# Recognition of a WYL domain-containing protein by a designed nanobody

The surface covered by the nanobody on its target, a WYL domain-containing protein from an unclassified *Nitrosospira*, comprised a β-strand, one face of a helix and the adjoining loops. All structures and binding effects described here were computed, and none is an experimental observation.

Target sequence: MFETIKQKNRTGPVPRRTDLETTLCEAIRSKTRIRLHYKNEGHFRTFEPYIIYESAGRILVAGVQIKDDSRTLSTSGWREFEVDWVNTILRIRETFRPDPEFSPFKAKFGTNVICVVDRI

Starting nanobody: DVQLVESGGGLVQPGGSLRLSCAYSGSTRNIVFLDWYRQAPGKERELVAGISIPVGGSADSTNYADSVKGRFTISRDSAKNTVYLQMNSLKPEDTAVYYCNAIVYRGGKRYDYWGQGTQVTVSS

In silico complex, binder last:
């Protein structure tokens, strides 16, 4: 019951969650902040998504976390989440201006970029 | 494109209730926000209540203008593609044309779709 929602079966080929990727990519393209609920956390994170890429058979979304609702102190900074472990994405009305220092050409993103923010 | 049709407006006495409905159709799967706005004569259009539609397993997120909090309730029936605004304890200040609005993001661009509006008049 919990396990089916929280833990995906990774023992063989599994259809990836295109609804989540599409939603994240639209947020990336529109430069909109999102709130996301990740794994079995009891709270949401406010996040500015920059890039979706594949690494080692996993789909990752990376960007800047603005706030972690479980903490009162600053929790901003670069974060990466495995899309398969995202439970809920809520688009919010705030937008963001991408960091002009962001580069999609870093080696860790490789050639498997699925979606990336337009910095201009 | 998204089409929106409001209904349920009318004349009501102070303290009364109305329920507005907004049927949405067309390319609805990319709708991110469903909102009710209102515009009184001589005033700017203002947000009354809104829904943010999540992707995944959580319920809709709702928000309200301070002036209506506790009196108005926004809800959605996704099976009927309909958004409701239940308006209770109506006041003359609530008199306005009420508009349903859908916000879609497509290809990184924001598109706003509006209904034609429904008149709500609160007078004794």
């Amino acid at each position: 019951m919990f396990e089916t929602i929280k833990q995906k079966n990774r023992t063989g080929p599994v259809p990836r969650r295109t609804d989540l990727e599409t939603t994240l990519c639209e947020a990336i393209r529109s430069k909109t902040r999102i709130r996301l609920h990740y794994k079995n956390e009891g709270h949401f994170r406010t996040f500015e998504p920059y890039i979706i890429y594949e690494s080692a058979g996993r789909i990752l979304v990376a960007g800047v976390q603005i706030k972690d609702d479980s903490r009162t102190l600053s929790t901003s900074g670069w974060r990466e989440f495995e899309v398969d472990w995202v439970n809920t994405i809520l688009r919010i009305r705030e937008t963001f201006r991408p960091d002009p220092e962001f580069s999609p050409f870093k080696a860790k993103f490789g050639t498997n970029v699925i979606c990336v923010v337009d910095r201009i | 494109d998204v089409q929106l049709v409001e209904s349920g407006g009318g004349l009501v006495q102070p303290g009364g209730s109305l329920r507005l409905s907004c049927a949405y159709s067309g390319s609805t799967r990319n709708i991110v926000f469903l909102d009710w706005y209102r515009q009184a004569p001589g005033k700017e259009r203002e947000l009354v209540a809104g829904i943010s539609i999540p992707v995944g397993g959580s319920a809709d997120s709702t928000n309200y203008a301070d002036s209506v909090k506790g009196r108005f309730t926004i809800s959605r029936d996704s099976a009927k593609n309909t958004v409701y605004l239940q308006m209770n304890s109506l006041k003359p200040e609530d008199t306005a044309v009420y508009y349903c609005n859908a916000i879609v993001y497509r290809g990184g661009k924001r598109y706003d779709y509006w209904g034609q509006g429904t008149q709500v008049t609160v007078s004794s």

Numbering is sequential along each chain rather than by an antibody scheme, and residues belong to the binder unless assigned to the target.

In the starting model, CDR2 lay along the strand, with Val55 hydrogen-bonded, backbone to backbone, to target Ile89. In CDR1, Phe33 covered target Arg91, Ile92 and Arg93, the last forming a salt bridge with the binder's Asp35. CDR3 met the helix at target Glu26.

## 1. Gly57→Pro/Ser58→Gly

The CDR2 substitutions Gly57→Pro/Ser58→Gly were predicted to boost binding over the starting design. Position 57 exchanged its backbone hydrogen bond to target Asn87 for one to target Thr88, position 58 ceased resting on that threonine, and Ser52 gained a bond to the backbone of target Arg91. Rigid proline beside flexible glycine may have suited the turn. This candidate became the running best.

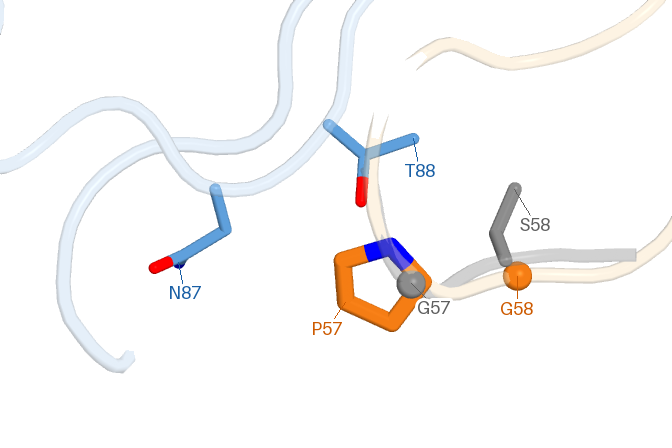
Gly57→Pro/Ser58→Gly beside target Asn87 and Thr88, with old side chains gray, new ones orange and target residues blue. In every panel, a dashed line is a polar contact in that particular model; the text follows the consensus of the predictions, so the two can differ.

## 2. Pro57→Asp/Tyr105→Leu

Pro57→Asp/Tyr105→Leu boosted predicted binding further and was carried forward. Asp57 formed a salt bridge with target Lys8, hydrogen-bonded to target Thr88 and restored backbone pairing with target Asn87, plausibly through the amide hydrogen that proline lacks. Tyr105 had rested against target Ser30, Thr32 and Arg91, whereas the smaller leucine met target Glu26 and Thr32. The backbones of Ile53, Gly58 and Arg106 gained bonds to target Arg91, Thr88 and Glu26, respectively. Neither substitution could be credited alone.

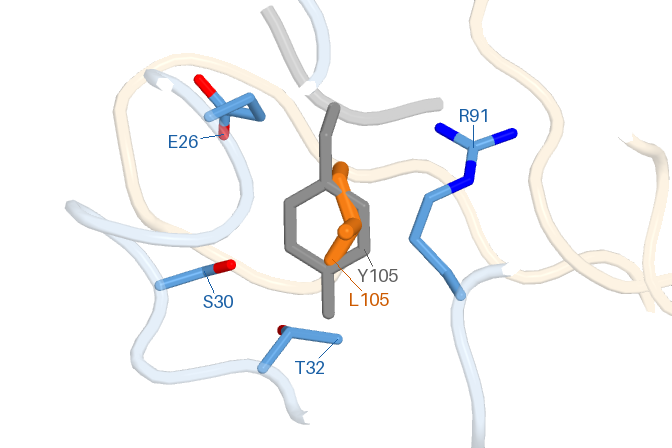
Tyr105→Leu among target Glu26, Ser30, Thr32 and Arg91.

## 3. Gly58→Gln/Gly108→Arg

Relative to the running best, Gly58→Gln/Gly108→Arg was predicted to diminish binding greatly and was discarded. The glycine backbones had hydrogen-bonded to target Thr88 and Glu26, respectively. Glutamine may have strained the CDR2 turn, but the complex was too uncertain to reveal a cause.

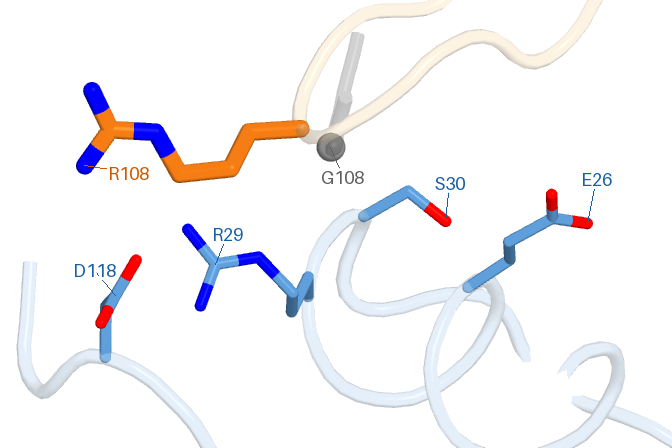
Gly108→Arg with target Glu26, Arg29, Ser30 and Asp118.

## 4. Ile51→Glu/Gly108→Tyr

Predicted binding diminished sharply with Ile51→Glu/Gly108→Tyr, which was not retained. Ile51 had only grazed target Arg93, while Gly108 had bonded to the helix. No reliable arrangement emerged, although a charge replacing hydrophobic isoleucine could have unsettled the base of CDR2.

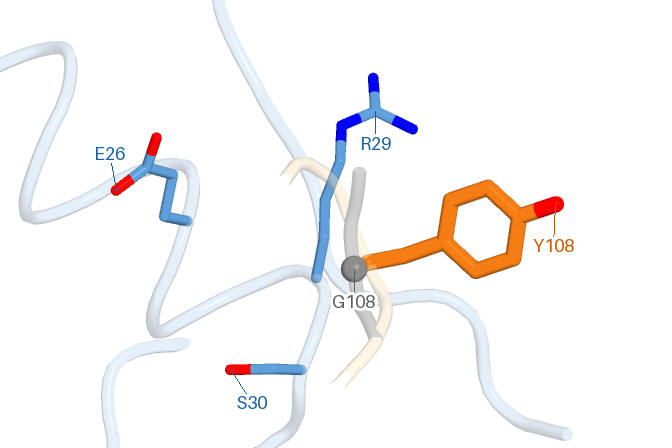
Gly108→Tyr beside target Glu26, Arg29 and Ser30.

## 5. Asp35→Arg/Gly107→Asp

Asp35→Arg/Gly107→Asp was expected to diminish binding severely and was set aside. Although its placement was uncertain, repulsion offered a plausible explanation: arginine replaced the acidic partner of target Arg93, and aspartate appeared where Gly107 had bonded to target Glu26.

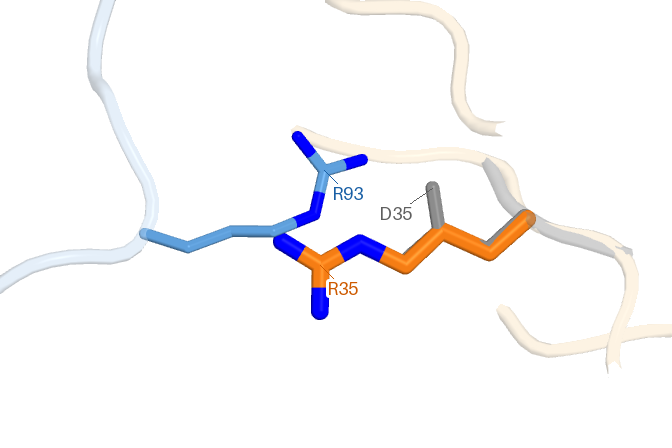
Asp35→Arg near target Arg93, superimposed on the earlier design's pose.

## 6. Gly50→Leu/Gly56→Asp

With Gly50→Leu/Gly56→Asp, modelled binding diminished steeply, and the running best stood. Gly50 had skirted target Arg93, and Gly56 had brushed target Arg17, Leu20, Asn87 and Thr88. These CDR2 sites may have lacked room for the added side chains, though no dependable structure confirmed this.

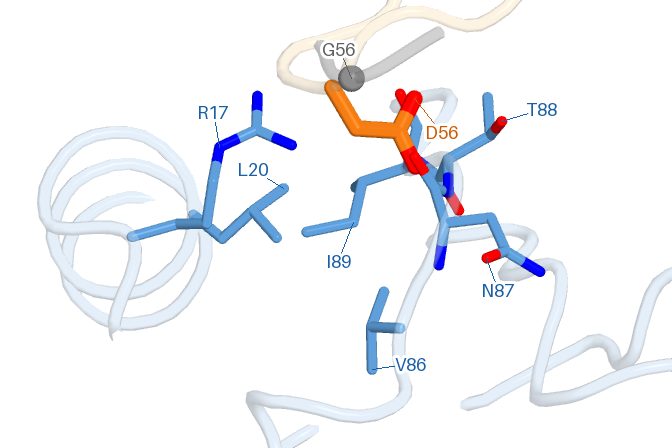
Gly56→Asp overlaid on the earlier pose, among target Arg17, Leu20, Asn87 and Thr88.

## 7. Leu105→Pro/Arg110→Pro

The CDR3 pair Leu105→Pro/Arg110→Pro was predicted to diminish binding greatly and was dropped. Leu105 had leaned on target Glu26 and Thr32, while Arg110 had hydrogen-bonded to target Thr32 and the backbone of target Arg93. The new contacts were unresolved, but the prolines removed arginine's donor groups and may have distorted the loop.

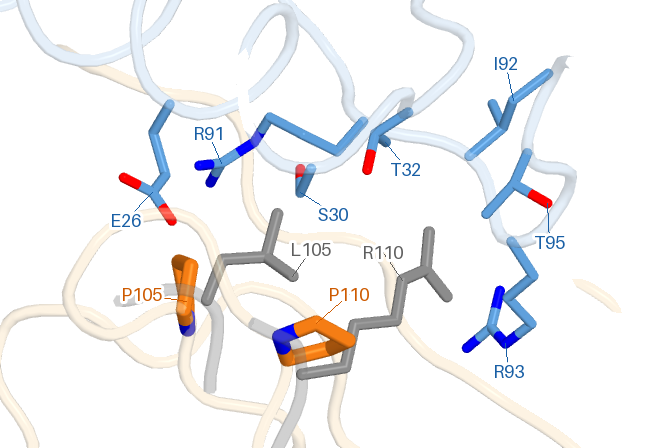
Leu105→Pro/Arg110→Pro placed on the earlier pose, near target Glu26, Thr32 and Arg93.

## 8. Ile53→Ser/Gly58→Leu

Ile53→Ser/Gly58→Leu sharply diminished computed binding and was rejected. The original residues had bonded to target Arg91 and Thr88 through their backbones. Such bonds depend on loop shape, which the substitutions may have altered, although the candidate could not be positioned reliably.

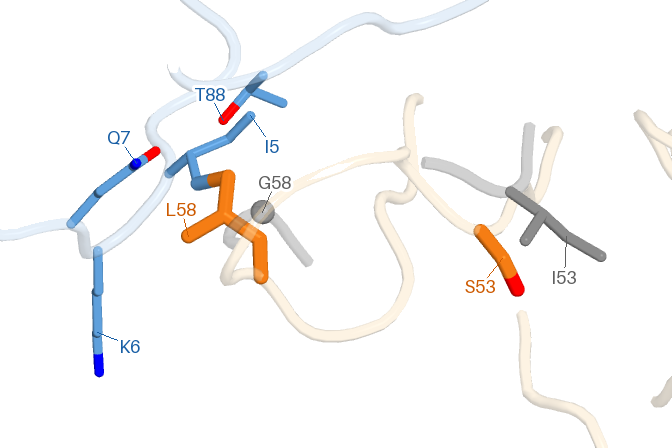
Ile53→Ser/Gly58→Leu with target Ile5, Lys6, Gln7 and Thr88.

## 9. Asp57→Gly/Gly58→Ser

Restoring the starting CDR2 through Asp57→Gly/Gly58→Ser was predicted to diminish binding, so the running best was kept. The salt bridge to target Lys8 disappeared, and hydrogen bonds to target Asn87 and Thr88 gave way to glancing contact. A new bond from Ser52 to target Arg93 apparently did not compensate. Because Leu105 remained, the comparison supported Asp57 and Gly58 as a pair.

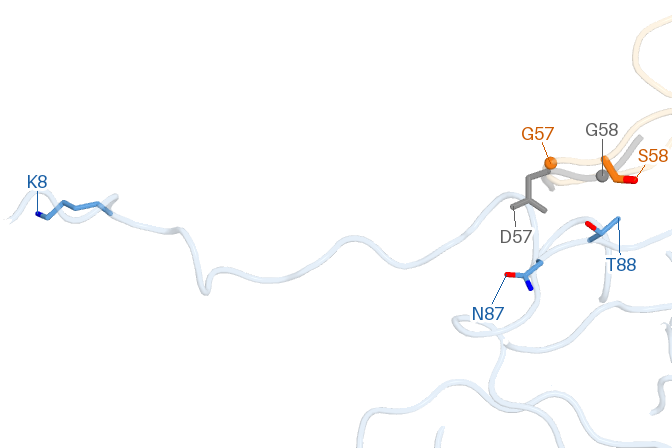
Asp57→Gly/Gly58→Ser beside target Lys8, Asn87 and Thr88.

## 10. Asp35→Ser/Gly107→Leu

For Asp35→Ser/Gly107→Leu, predicted binding was greatly diminished, and neither substitution was kept. Neutral serine could not preserve the salt bridge to target Arg93, and leucine may have disfavored the backbone conformation facing target Glu26. Without a trustworthy structure, both explanations remained tentative.

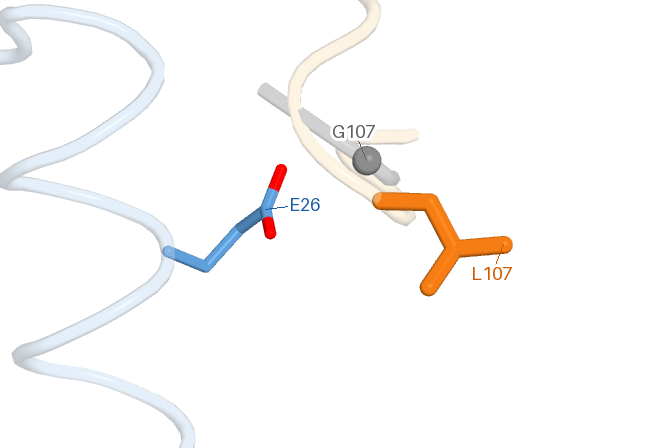
Gly107→Leu near target Glu26, superimposed on the earlier pose.

## 11. Ile31→Phe/Ile51→Pro

Ile31→Phe/Ile51→Pro was computed to diminish binding severely and was abandoned. The isoleucines had made only marginal contact with target Arg91 and Arg93, and the new geometry was uncertain, so the contacts did not explain the loss.

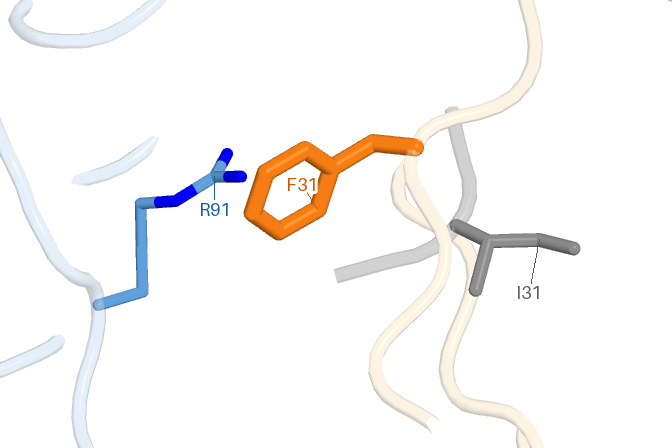
Ile31→Phe overlaid on the earlier pose beside target Arg91.

## 12. Phe33→Gln/Gly108→Asp

Under Phe33→Gln/Gly108→Asp, expected binding diminished steeply, leaving the running best unchanged. No credible complex was obtained. Polar glutamine may have replaced the ring poorly over target Arg91, Ile92 and Arg93, while aspartate may have been repelled by target Glu26, the partner of Gly108.

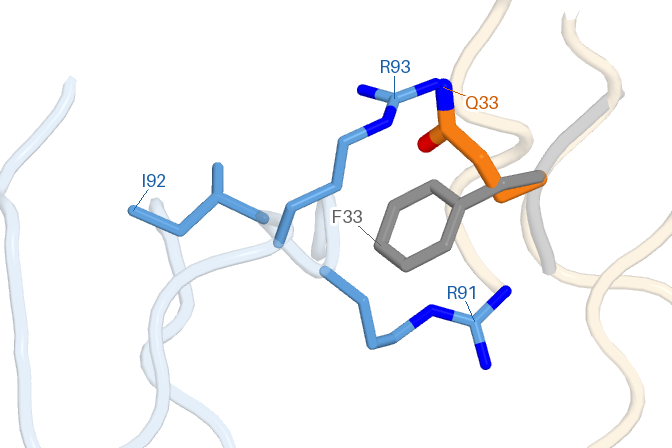
Phe33→Gln placed on the earlier pose, with target Arg91, Ile92 and Arg93.

## 13. Phe33→Asn/Asp57→Thr

Phe33→Asn/Asp57→Thr was predicted to diminish binding greatly and was not adopted. Asn33 scarcely reached the patch that phenylalanine had covered, and Thr57 made backbone bonds to the strand but no salt bridge to target Lys8. The nanobody shifted, Ser52 and Ile53 lost their bonds to target Arg91, and Val55 left target Asp19, suggesting that the replaced side chains had helped to seat it.

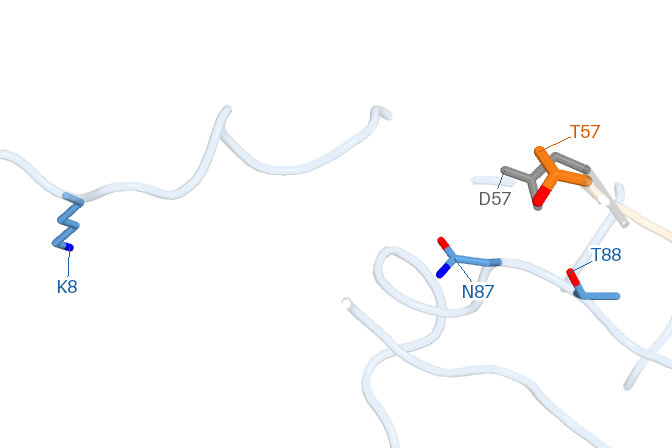
Asp57→Thr beside target Lys8, Asn87 and Thr88.

## 14. Ile53→Tyr/Arg110→Leu

The candidate Ile53→Tyr/Arg110→Leu showed severely diminished predicted binding and was discarded. Leucine's side chain could not reproduce the hydrogen bonds to target Thr32 and Arg93, and bulky tyrosine may have disturbed CDR2 near target Arg91. Its placement was too doubtful to check either idea.

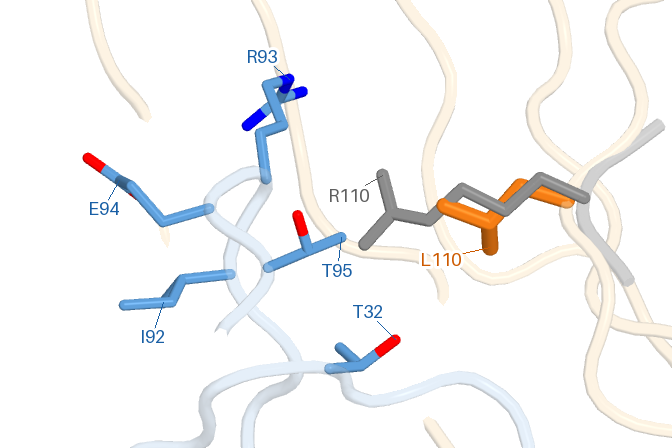
Arg110→Leu overlaid on the earlier pose, near target Thr32, Arg93 and Glu94.

## 15. Phe33→Ile/Gly108→Trp

Phe33→Ile/Gly108→Trp was predicted to leave binding essentially unchanged and did not displace the running best. Isoleucine covered the same target residues as phenylalanine, while Trp108 kept the backbone bond to target Glu26 and lay against target Arg29. Gains elsewhere, including Leu47 against target Arg93 and Ser52 against target Leu90, may have offset the lost contacts of Val55 with target Asp19 and Gly58 with target Thr88. In this combination, neither an aromatic residue at 33 nor glycine at 108 was essential.

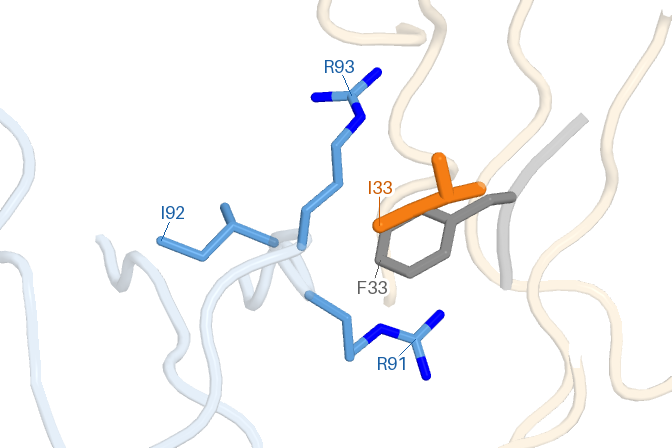
Phe33→Ile against target Arg91, Ile92 and Arg93.

## 16. Phe33→Trp/Ile53→Phe

Modelled binding diminished greatly with Phe33→Trp/Ile53→Phe, which was rejected. Trp33 rested on target Arg93 but no longer on target Arg91 or Ile92. Although Phe53 retained its backbone bond, Ser52 and Asn63 lost their hydrogen bonds to target Arg91 and Arg93, respectively. The larger side chains may have prevented a close fit.

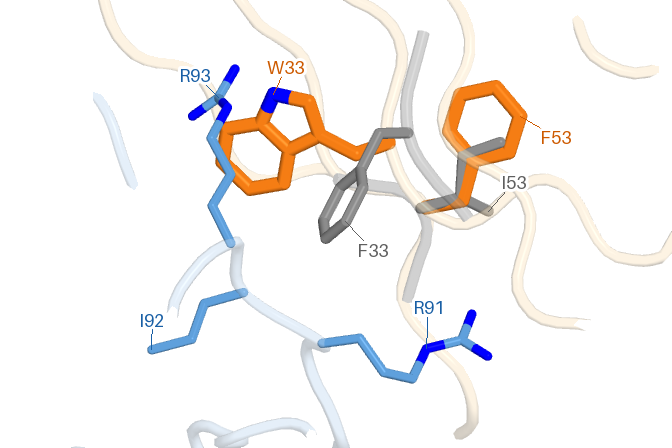
Phe33→Trp/Ile53→Phe with target Arg91, Ile92 and Arg93.

## 17. Pro54→Leu/Arg106→Leu

Pro54→Leu/Arg106→Leu was expected to diminish binding sharply and was not kept. Leu54 preserved contact with target Leu90 and also reached target Thr88, but position 106 lost its backbone bond to target Glu26. Despite a new backbone bond from Asp57 to target Thr88, Ser52 and Gly58 lost their bonds to the strand, and Val55 left target Asp19. Proline's rigidity may have helped to organize CDR2.

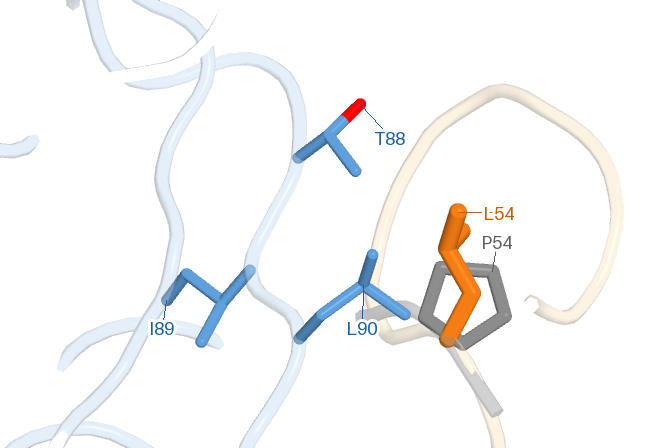
Pro54→Leu beside target Thr88, Ile89 and Leu90.

## The resulting design and the target's preferences

Candidate 2 was the best overall. It differed from the start by Gly57→Asp/Ser58→Gly/Tyr105→Leu, which together were predicted to boost binding greatly, and its interface was modelled with confidence.

Final nanobody: DVQLVESGGGLVQPGGSLRLSCAYSGSTRNIVFLDWYRQAPGKERELVAGISIPVGDGADSTNYADSVKGRFTISRDSAKNTVYLQMNSLKPEDTAVYYCNAIVLRGGKRYDYWGQGTQVTVSS

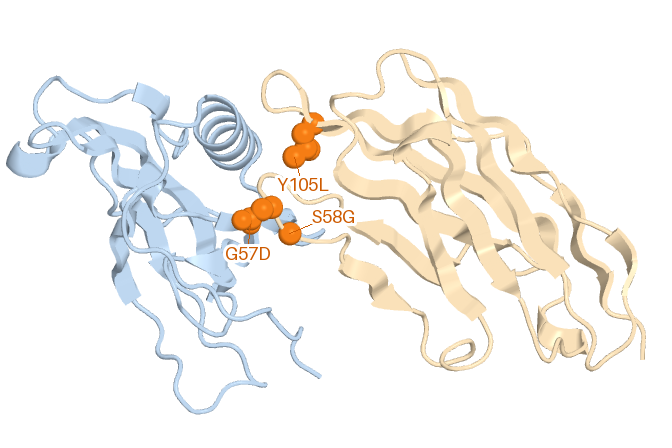
The final complex, with the target pale blue, the binder pale orange and side chains differing from the start as orange spheres.

The predictions favored a CDR2 that followed the target strand through backbone hydrogen bonds, with Pro54 on target Leu90 and hydrophobic Val55 against target Asp19, Leu20 and Thr23. At the turn, they preferred an acidic residue at 57, facing target Lys8, followed by glycine. Around target Arg93, they favored acidic Asp35, polar Asn63 and a medium-sized hydrophobic side chain at 33. The preferred CDR3 presented the backbone of residues 106–108 to target Glu26, with Leu105 alongside and Arg110 donating hydrogen bonds to target Thr32 and Arg93. Position 108 could accommodate tryptophan, at least alongside Ile33.

Disfavored candidates carried polar or oversized residues at 33, like charges near target Glu26 or Arg93, side chains in place of glycines 50, 56, 58 or 107, prolines in CDR3, or replacements for Ile51, Ile53 or Pro54. Because substitutions were always paired, these preferences for individual positions remained inferences.